# Mutating a minibinder against a DUF6933 domain-containing protein

The target was a DUF6933 domain-containing protein from Pseudomonadota.

Target sequence: MFYLHCTKKLLDRIKPDIARPGDTDTLLGNWYATALFWKPQVALLVSERTLLPVLMPLAPAATLARRFPAQLALVLKEHGITADFIAQEVWRMGSVQYAKTANRSVVGILNEFLRQAEFWLAAYAYTKGDDDDLLAISVKLAGTPCSPLYKGPISPDKALHELVNGARRAG

Starting binder: NFDKERAESLAEIAVPILKILYDAGKKTGDEEEFVKDLEELMKNIEEEFGEDVEEFLKLVKKLMKKQ

Modelled complex:
């Protein structure tokens, strides 16, 4: 189970029941999400713990959180994460609650990633049904320096691998 | 008490998990690791659904046929 902290513009599209934020049993933590009104429209999701970005189609907005675990599995595979780790993480994501945004630092990162995502969507000439483009752009964004949350790691992809390696040693 | 909405949500997650496990096992040729990973998934399913495991697996099979 995890919480999806959405911006107002995304909540206005989904119109979900809002829960009070709570704890998660996922290793990547809760997620922060916003809408990018590209044509076609895109959702951007960012891990609370690693700032790992995930792009996916926004439509249909009502199913976004239900579709997200499958998209995350593909993004983690592109990062070279092992199949057993992916399977365990994604299984924990079978239940989701929507919440308002609660971390201004993560919201600032979302906005920075939105600007970069617009650049890459234009460079890829992204159109509906080209899911490989969204995977490729998600990996490119993860290589972007994100200093506010990490003393030492430069980027979300490095933070992801450090978290995964730390979990394996602690186990 | 079988929660149909929760079961449908988890079945939609189980399909991509199975695909990732299958693709990894096929790539490496490591059948023992594939079986161990599949057994861990089955353990998670049994913990969630208990006596309703067969009903859940019918949902998963139905979703896989739509692919």
């Amino acid at each position: 189970m995890f919480y999806l902290h959405c911006t107002k513009k995304l909540l206005d599209r989904i119109k979900p029941d809002i829960a009070r934020p709570g704890d998660t049993d996922t290793l990547l933590g809760n997620w922060y999400a916003t809408a990018l009104f590209w044509k076609p429209q895109v959702a951007l999701l960012v891990s609370e713990r690693t700032l790992l970005p995930v792009l996916m189609p926004l439509a249909p907005a009502a199913t976004l959180a239900r579709r997200f675990p499958a998209q995350l599995a593909l993004v983690l595979k592109e990062h070279g994460i092992t199949a057993d780790f992916i399977a365990q993480e994604v299984w924990r994501m079978g239940s989701v609650q929507y919440a308002k945004t609660a971390n201004r630092s993560v919201v600032g990162i979302l906005n920075e990633f939105l600007r970069q995502a617009e650049f890459w969507l234009a460079a890829y000439a992204y159109t509906k049904g080209d899911d490989d483009d969204l995977l490729a752009i998600s990996v490119k964004l993860a290589g972007t320096p994100c200093s506010p949350l990490y003393k030492g790691p430069i980027s979300p992809d490095k933070a992801l691998h450090e978290l995964v390696n730390g979990a394996r040693r602690a186990g | 008490n079988f929660d149909k909405e929760r079961a449908e949500s988890l079945a939609e997650i189980a399909v991509p998990i199975l695909k990732i496990l299958y693709d990894a096992g096929k790539k490496t040729g490591d059948e023992e690791e594939f079986v161990k990973d599949l057994e861990e998934l089955m353990k998670n399913i049994e913990e969630e659904f208990g006596e309703d495991v067969e009903e859940f697996l019918k949902l998963v099979k139905k979703l896989m046929k739509k692919q």

Every structure and effect on binding below is a computed prediction, plausible perhaps, but never measured.

## Around target Ala83 and Trp91

Trial 1 made three mutations in the starting binder, the first incumbent: I17L, D23E and F56A. Ile17 had rested against target Ala87, Val90 and Trp91, Asp23 had formed a salt bridge with target Lys77, and Phe56 had touched target Trp91. The predicted effect was strongly negative. The variant could not be placed reliably on the target. Lost hydrophobic packing was a plausible cause, but no single mutation could be blamed.

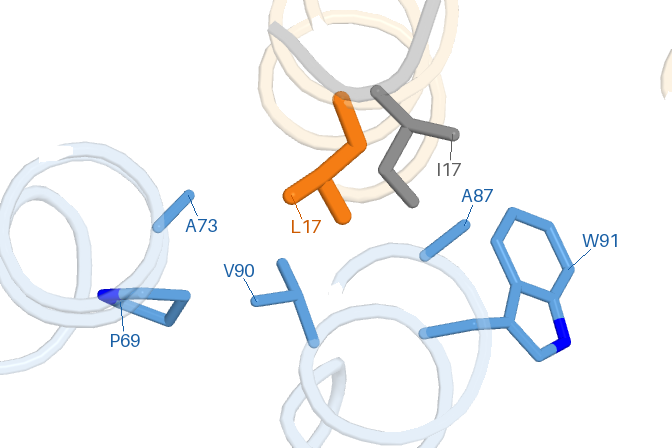
I17L overlaid on the incumbent's pose near target Ala87, Val90 and Trp91, with the old side chain gray, the new one orange and target residues blue. Here and below, any dashes link polar atoms that lie close in one sampled model; only those that persist from model to model count as bonds in the text.

Trial 2 tested L21M, at a leucine that lay against target Ala83. Its predicted effect was sharply negative, and no dependable pose emerged. Methionine is also hydrophobic, so the site may have preferred leucine's branched, less flexible shape.

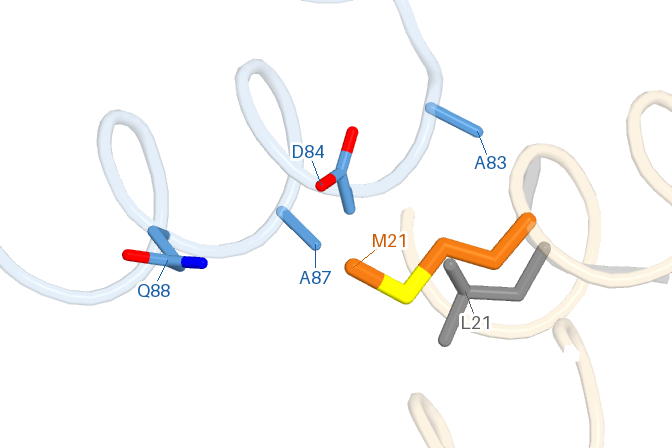
L21M overlaid on the incumbent's pose, with target Ala83, Asp84, Ala87 and Gln88.

In trial 3, N44W replaced an asparagine beside target Trp91. The prediction was heavily negative, leaving the binding mode uncertain. There may have been no room for a second bulky ring system.

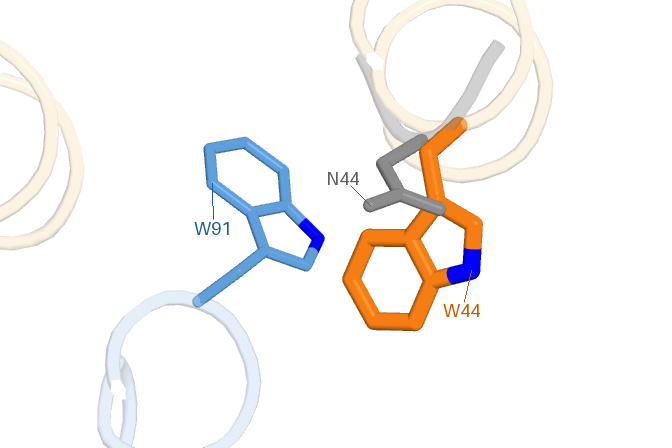
N44W overlaid on the incumbent's pose beside target Trp91.

## Along the binder's first helix

Trial 4 combined E12P, A14G and I20T. Glu12 had paired with target Arg66, Ala14 had grazed target Trp91, and Ile20 had met target Ala73 and Ala83. A large negative effect was predicted, with no trustworthy placement. Proline and glycine both tend to destabilize helices, so the helix carrying much of the interface may have suffered. Threonine also made a hydrophobic contact position more polar.

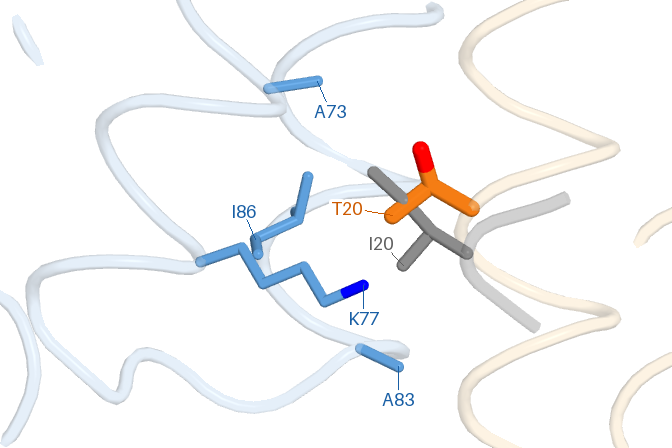
I20T overlaid on the incumbent's pose, with target Ala73, Ala83 and Ile86.

Trial 5 brought L10N, I13F and F56T. Leu10 had contacted target Trp91 and Gly94, Ile13 target Pro69 and Val90, and Phe56 target Trp91. The predicted effect was strongly negative, and the binder adopted a different pose. Asn10 and Thr56 both touched target Trp91, with Asn10 hydrogen bonding to its backbone, while Phe13 met target Pro69, Met93 and Gly94. The new hydrogen bond apparently could not make up for the rearranged hydrophobic contacts.

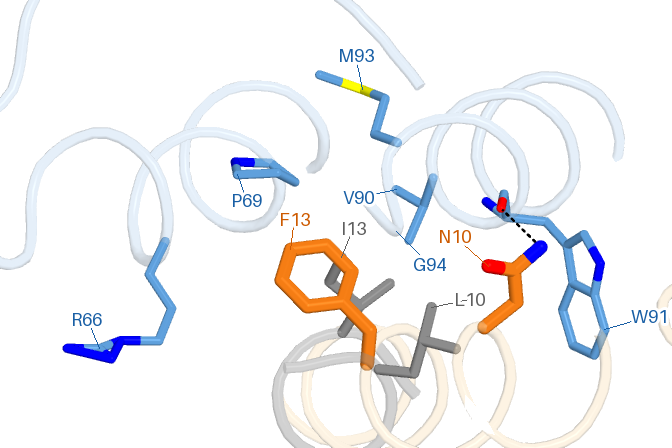
I13F and L10N with target Pro69, Val90, Trp91, Met93 and Gly94.

## Opposite target Asp84

Trial 6 joined I17L with D37E and E48K. Ile17 had sat against target Ala87, Val90 and Trp91, Asp37 near the likewise negative target Asp84, and Glu48 at the fringe of target Trp91. The predicted effect was negative by a wide margin. Without a credible pose, there were no contacts to explain it.

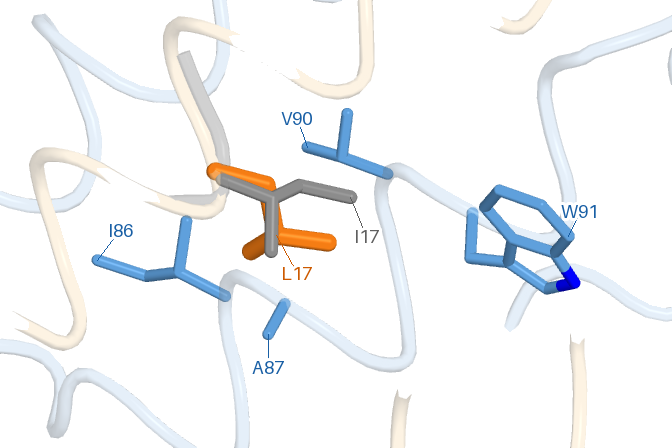
I17L overlaid on the incumbent's pose, with target Ile86, Ala87, Val90 and Trp91.

Trial 7 isolated D37E, lengthening the acid near target Asp84. This alone produced a strongly negative prediction and an unresolved pose, so it could have sufficed to sink trial 6. The longer side chain may have brought the repelling charges closer.

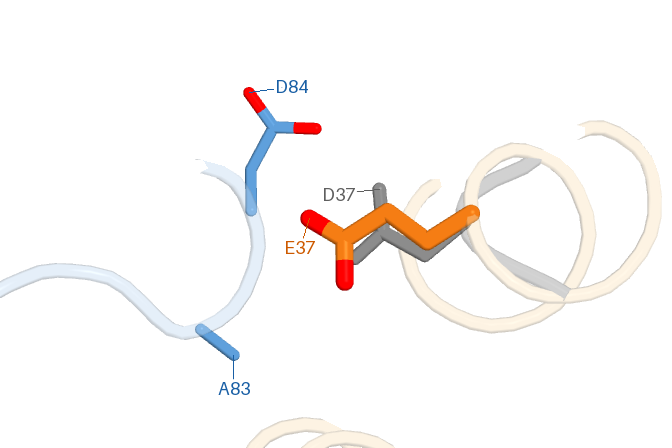
D37E with target Ala83 and Asp84.

## From target Ala73 to Ser95

Trial 8 introduced R6L, E12T and I45Y. Arg6 had brushed target Ser95, Glu12 had bridged to target Arg66, and Ile45 had leaned on target Trp91. The predicted effect was severely negative, and the binder's position became uncertain. Losing the charge pair or crowding the tryptophan could each have contributed.

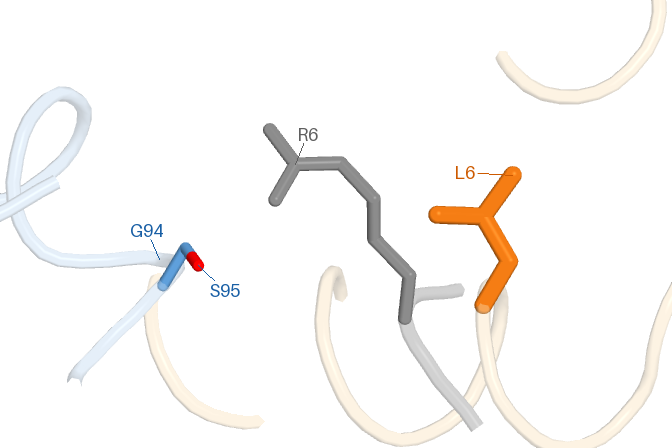
R6L overlaid on the incumbent's pose, with target Gly94 and Ser95.

In trial 9, I20V removed one carbon from the side chain touching target Ala73 and Ala83. A large negative predicted effect followed, without a reliable pose. Alanines project very little, so valine may have been too short to reach them, as may the similarly sized threonine in trial 4.

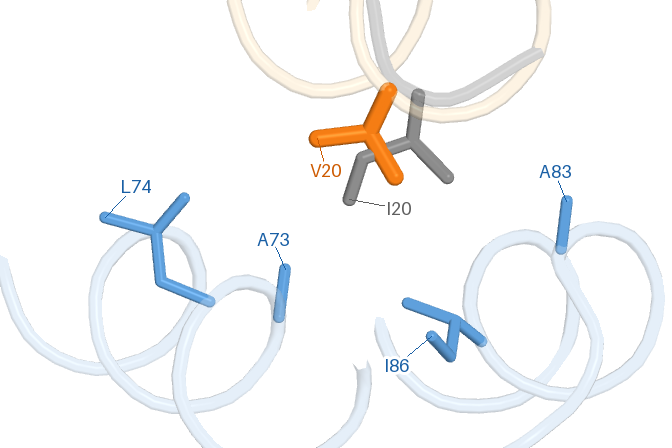
I20V overlaid on the incumbent's pose, with target Ala73, Leu74, Ala83 and Ile86.

Trial 10 changed three isoleucines through I13Q, I17W and I45R. Between them, they had covered target Pro69, Ala87, Val90 and Trp91. The prediction came out heavily negative, with no convincing complex. Polar, oversized and charged replacements probably suited this nonpolar surface poorly, though their effects could not be separated.

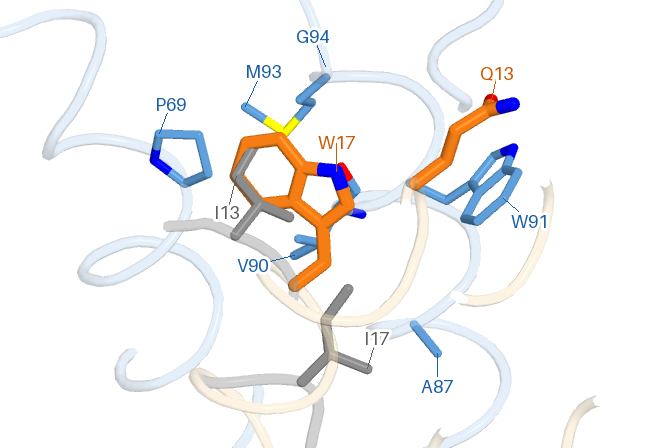
I17W and I13Q with target Pro69, Ala87, Val90 and Trp91.

## Around the target's Gly94 loop

Trial 11 comprised R6M, S9Q and F56Q. Arg6 had lightly touched target Ser95, Ser9 had hydrogen bonded to the backbone of target Gly94, and Phe56 had adjoined target Trp91. The predicted effect was strongly negative, and no placement could be trusted. Glutamine might have disturbed a short-range hydrogen bond at one site and hydrophobic packing at the other.

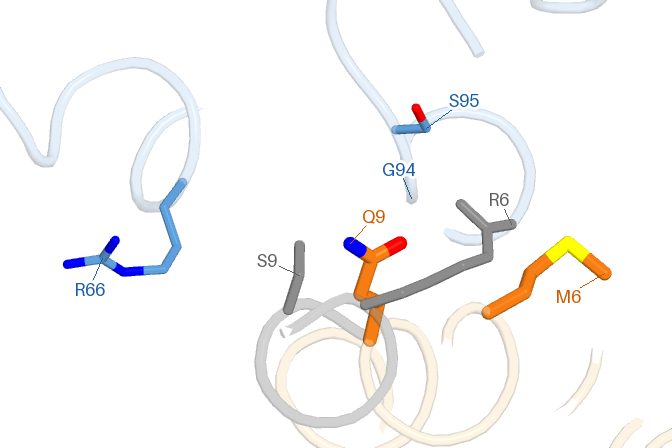
S9Q and R6M with target Arg66, Gly94 and Ser95.

Trial 12 made only R6K, keeping the positive charge on a residue in marginal contact with target Ser95. The predicted effect was large and negative, with the pose left in doubt. So faint a contact did not explain this, although arginine's broader hydrogen-bonding group may have mattered.

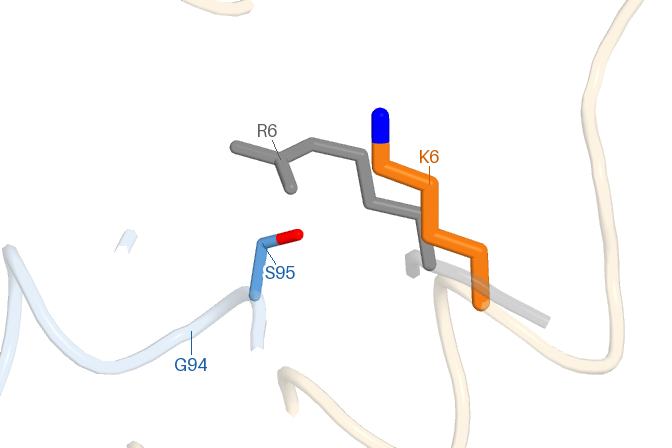
R6K overlaid on the incumbent's pose, with target Gly94 and Ser95.

Trial 13 made only S9H, replacing the serine that bonded to the backbone of target Gly94. The predicted effect was positive, and this variant became the incumbent. His9 lay against target Arg66 and Gly94. Its ring probably covered more surface than serine while remaining polar enough for the site. The more flexible glutamine had been tried here only alongside other mutations.

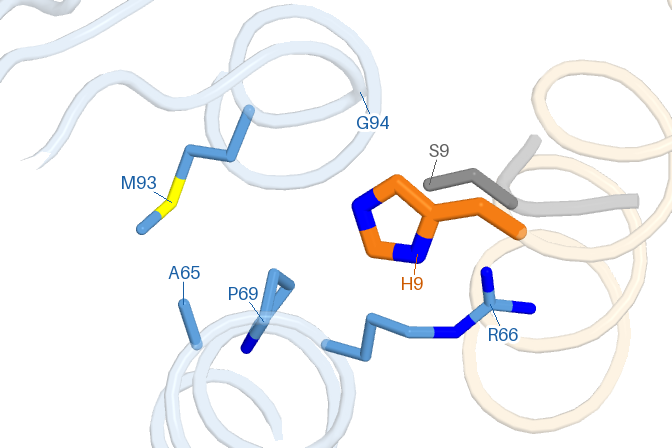
S9H with target Arg66, Pro69, Met93 and Gly94.

Trial 14 added N1S, L10M and D37N to the S9H design. Asn1 had made no steady target contact, Leu10 had touched target Trp91 and Gly94, and Asp37 had pressed against target Asp84. The predicted effect was positive, and all three mutations were carried forward.

Ser1 still lacked a steady contact, Met10 and Asn37 kept their predecessors' partners, and binder Arg6 gained a hydrogen bond to target Ser95. Relief of charge repulsion at binder position 37 was a likely contributor, consistent with the poor showing of D37E, but this trial did not isolate it.

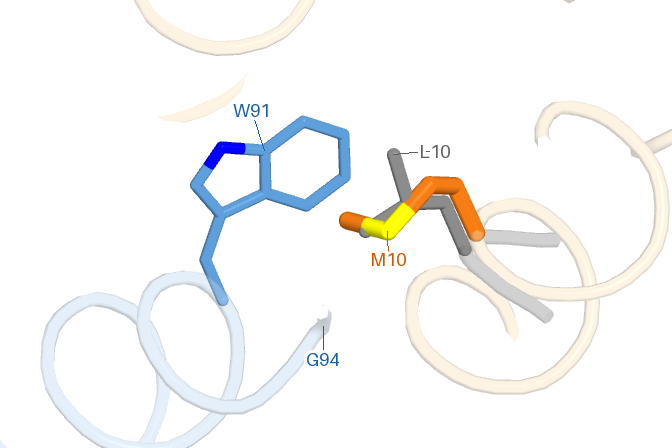
L10M with target Trp91 and Gly94.

## Around target Ala87 and Gln88

Trial 15 tested E40N on the new incumbent, whose Glu40 only just reached target Gln88. The predicted effect was about neutral, so the mutation was not kept. Asn40 hydrogen bonded to target Asp84, and binder Phe49 came into contact with target Trp91. The extra contacts brought no evident benefit, perhaps partly because hydrogen bonds at an interface often just replace bonds to water.

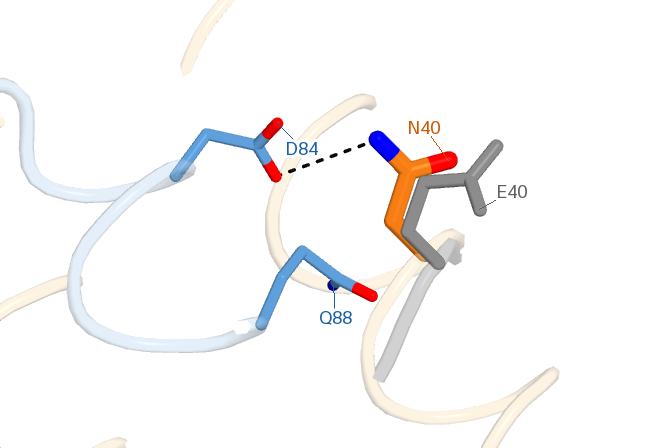
E40N with target Asp84 and Gln88.

Trial 16 combined A14V, I17L and E40Y. Ala14 and Glu40 had skimmed target Trp91 and Gln88, respectively, while Ile17 had met target Ala87, Val90 and Trp91. The prediction was strongly negative. Val14 now touched target Trp91, and Tyr40 reached target Ala87 and Gln88. However, Leu17 exchanged target Trp91 for Ile86, and binder Asn44 lost a hydrogen bond to target Gln88. The added bulk and altered branching may have disrupted a close fit.

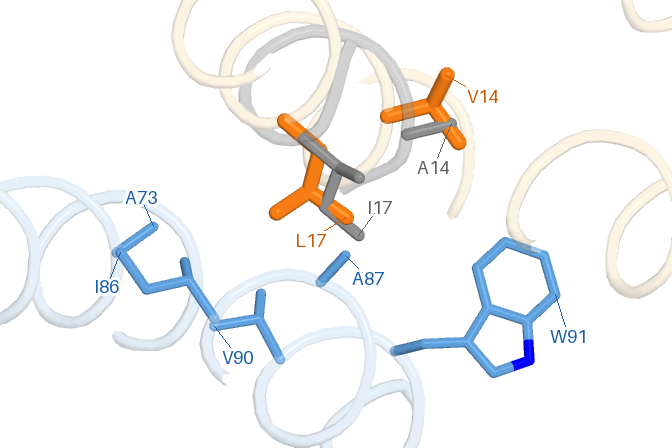
I17L and A14V with target Ile86, Ala87, Val90 and Trp91.

Trial 17 applied E12D, I17F and E40V. Glu12 had paired with target Arg66, Ile17 had contacted target Ala87, Val90 and Trp91, and Glu40 had grazed target Gln88. The predicted effect was heavily negative, no dependable pose was found, and the incumbent stayed. A shorter acid might have strained the salt bridge, or phenylalanine might have overfilled the central site.

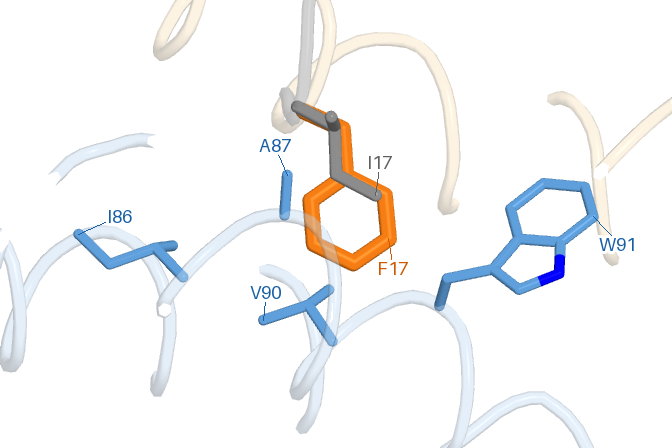
I17F overlaid on the incumbent's pose, with target Ile86, Ala87, Val90 and Trp91.

## The whole interface

The best design came from trial 14 and carried N1S, S9H, L10M and D37N. Relative to the start, their combined predicted effect was strongly positive, and the interface was modelled with confidence.

Final binder: SFDKERAEHMAEIAVPILKILYDAGKKTGDEEEFVKNLEELMKNIEEEFGEDVEEFLKLVKKLMKKQ

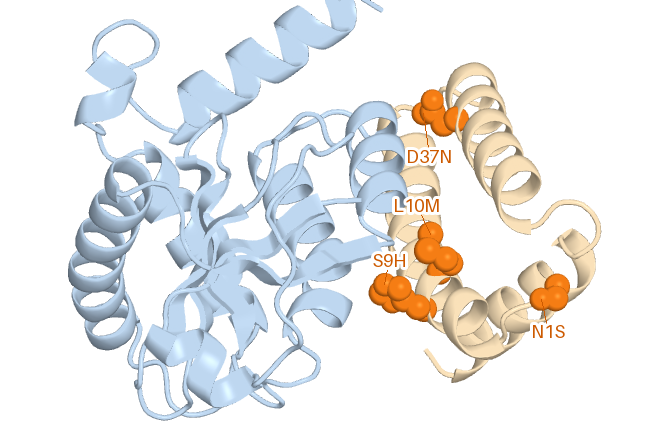
The final complex, with the target pale blue, the binder pale orange and side chains that differ from the start as orange spheres.

The predictions favored a largely hydrophobic cradle for target Trp91, built from binder Met10, Ile13, Ile17, Leu41, Ile45 and Phe56 and joined by Asn44 and Glu48. Binder Pro16, Ile20 and Leu21 covered the target's alanine-rich patch of Ala70, Ala73 and Ala83. Shape seemed to matter as much as hydrophobicity, since I20V and L21M each fared badly alone. Every variant replacing binder Ile17 also lost, although always with other mutations present.

Around this core, the predictions favored complementary polar groups. Binder Glu12 and Asp23 formed salt bridges with target Arg66 and Lys77, respectively. Binder Arg6 and His9 hydrogen bonded to the backbone of target Gly94, and small neutral amides at binder positions 37 and 44 faced target Asp84 and Gln88. The predictions argued against a longer acid at binder position 37, tryptophan at 44 and lysine at 6. Less directly, they disfavored helix-breaking residues in the first helix and polar or oversized replacements in the hydrophobic core.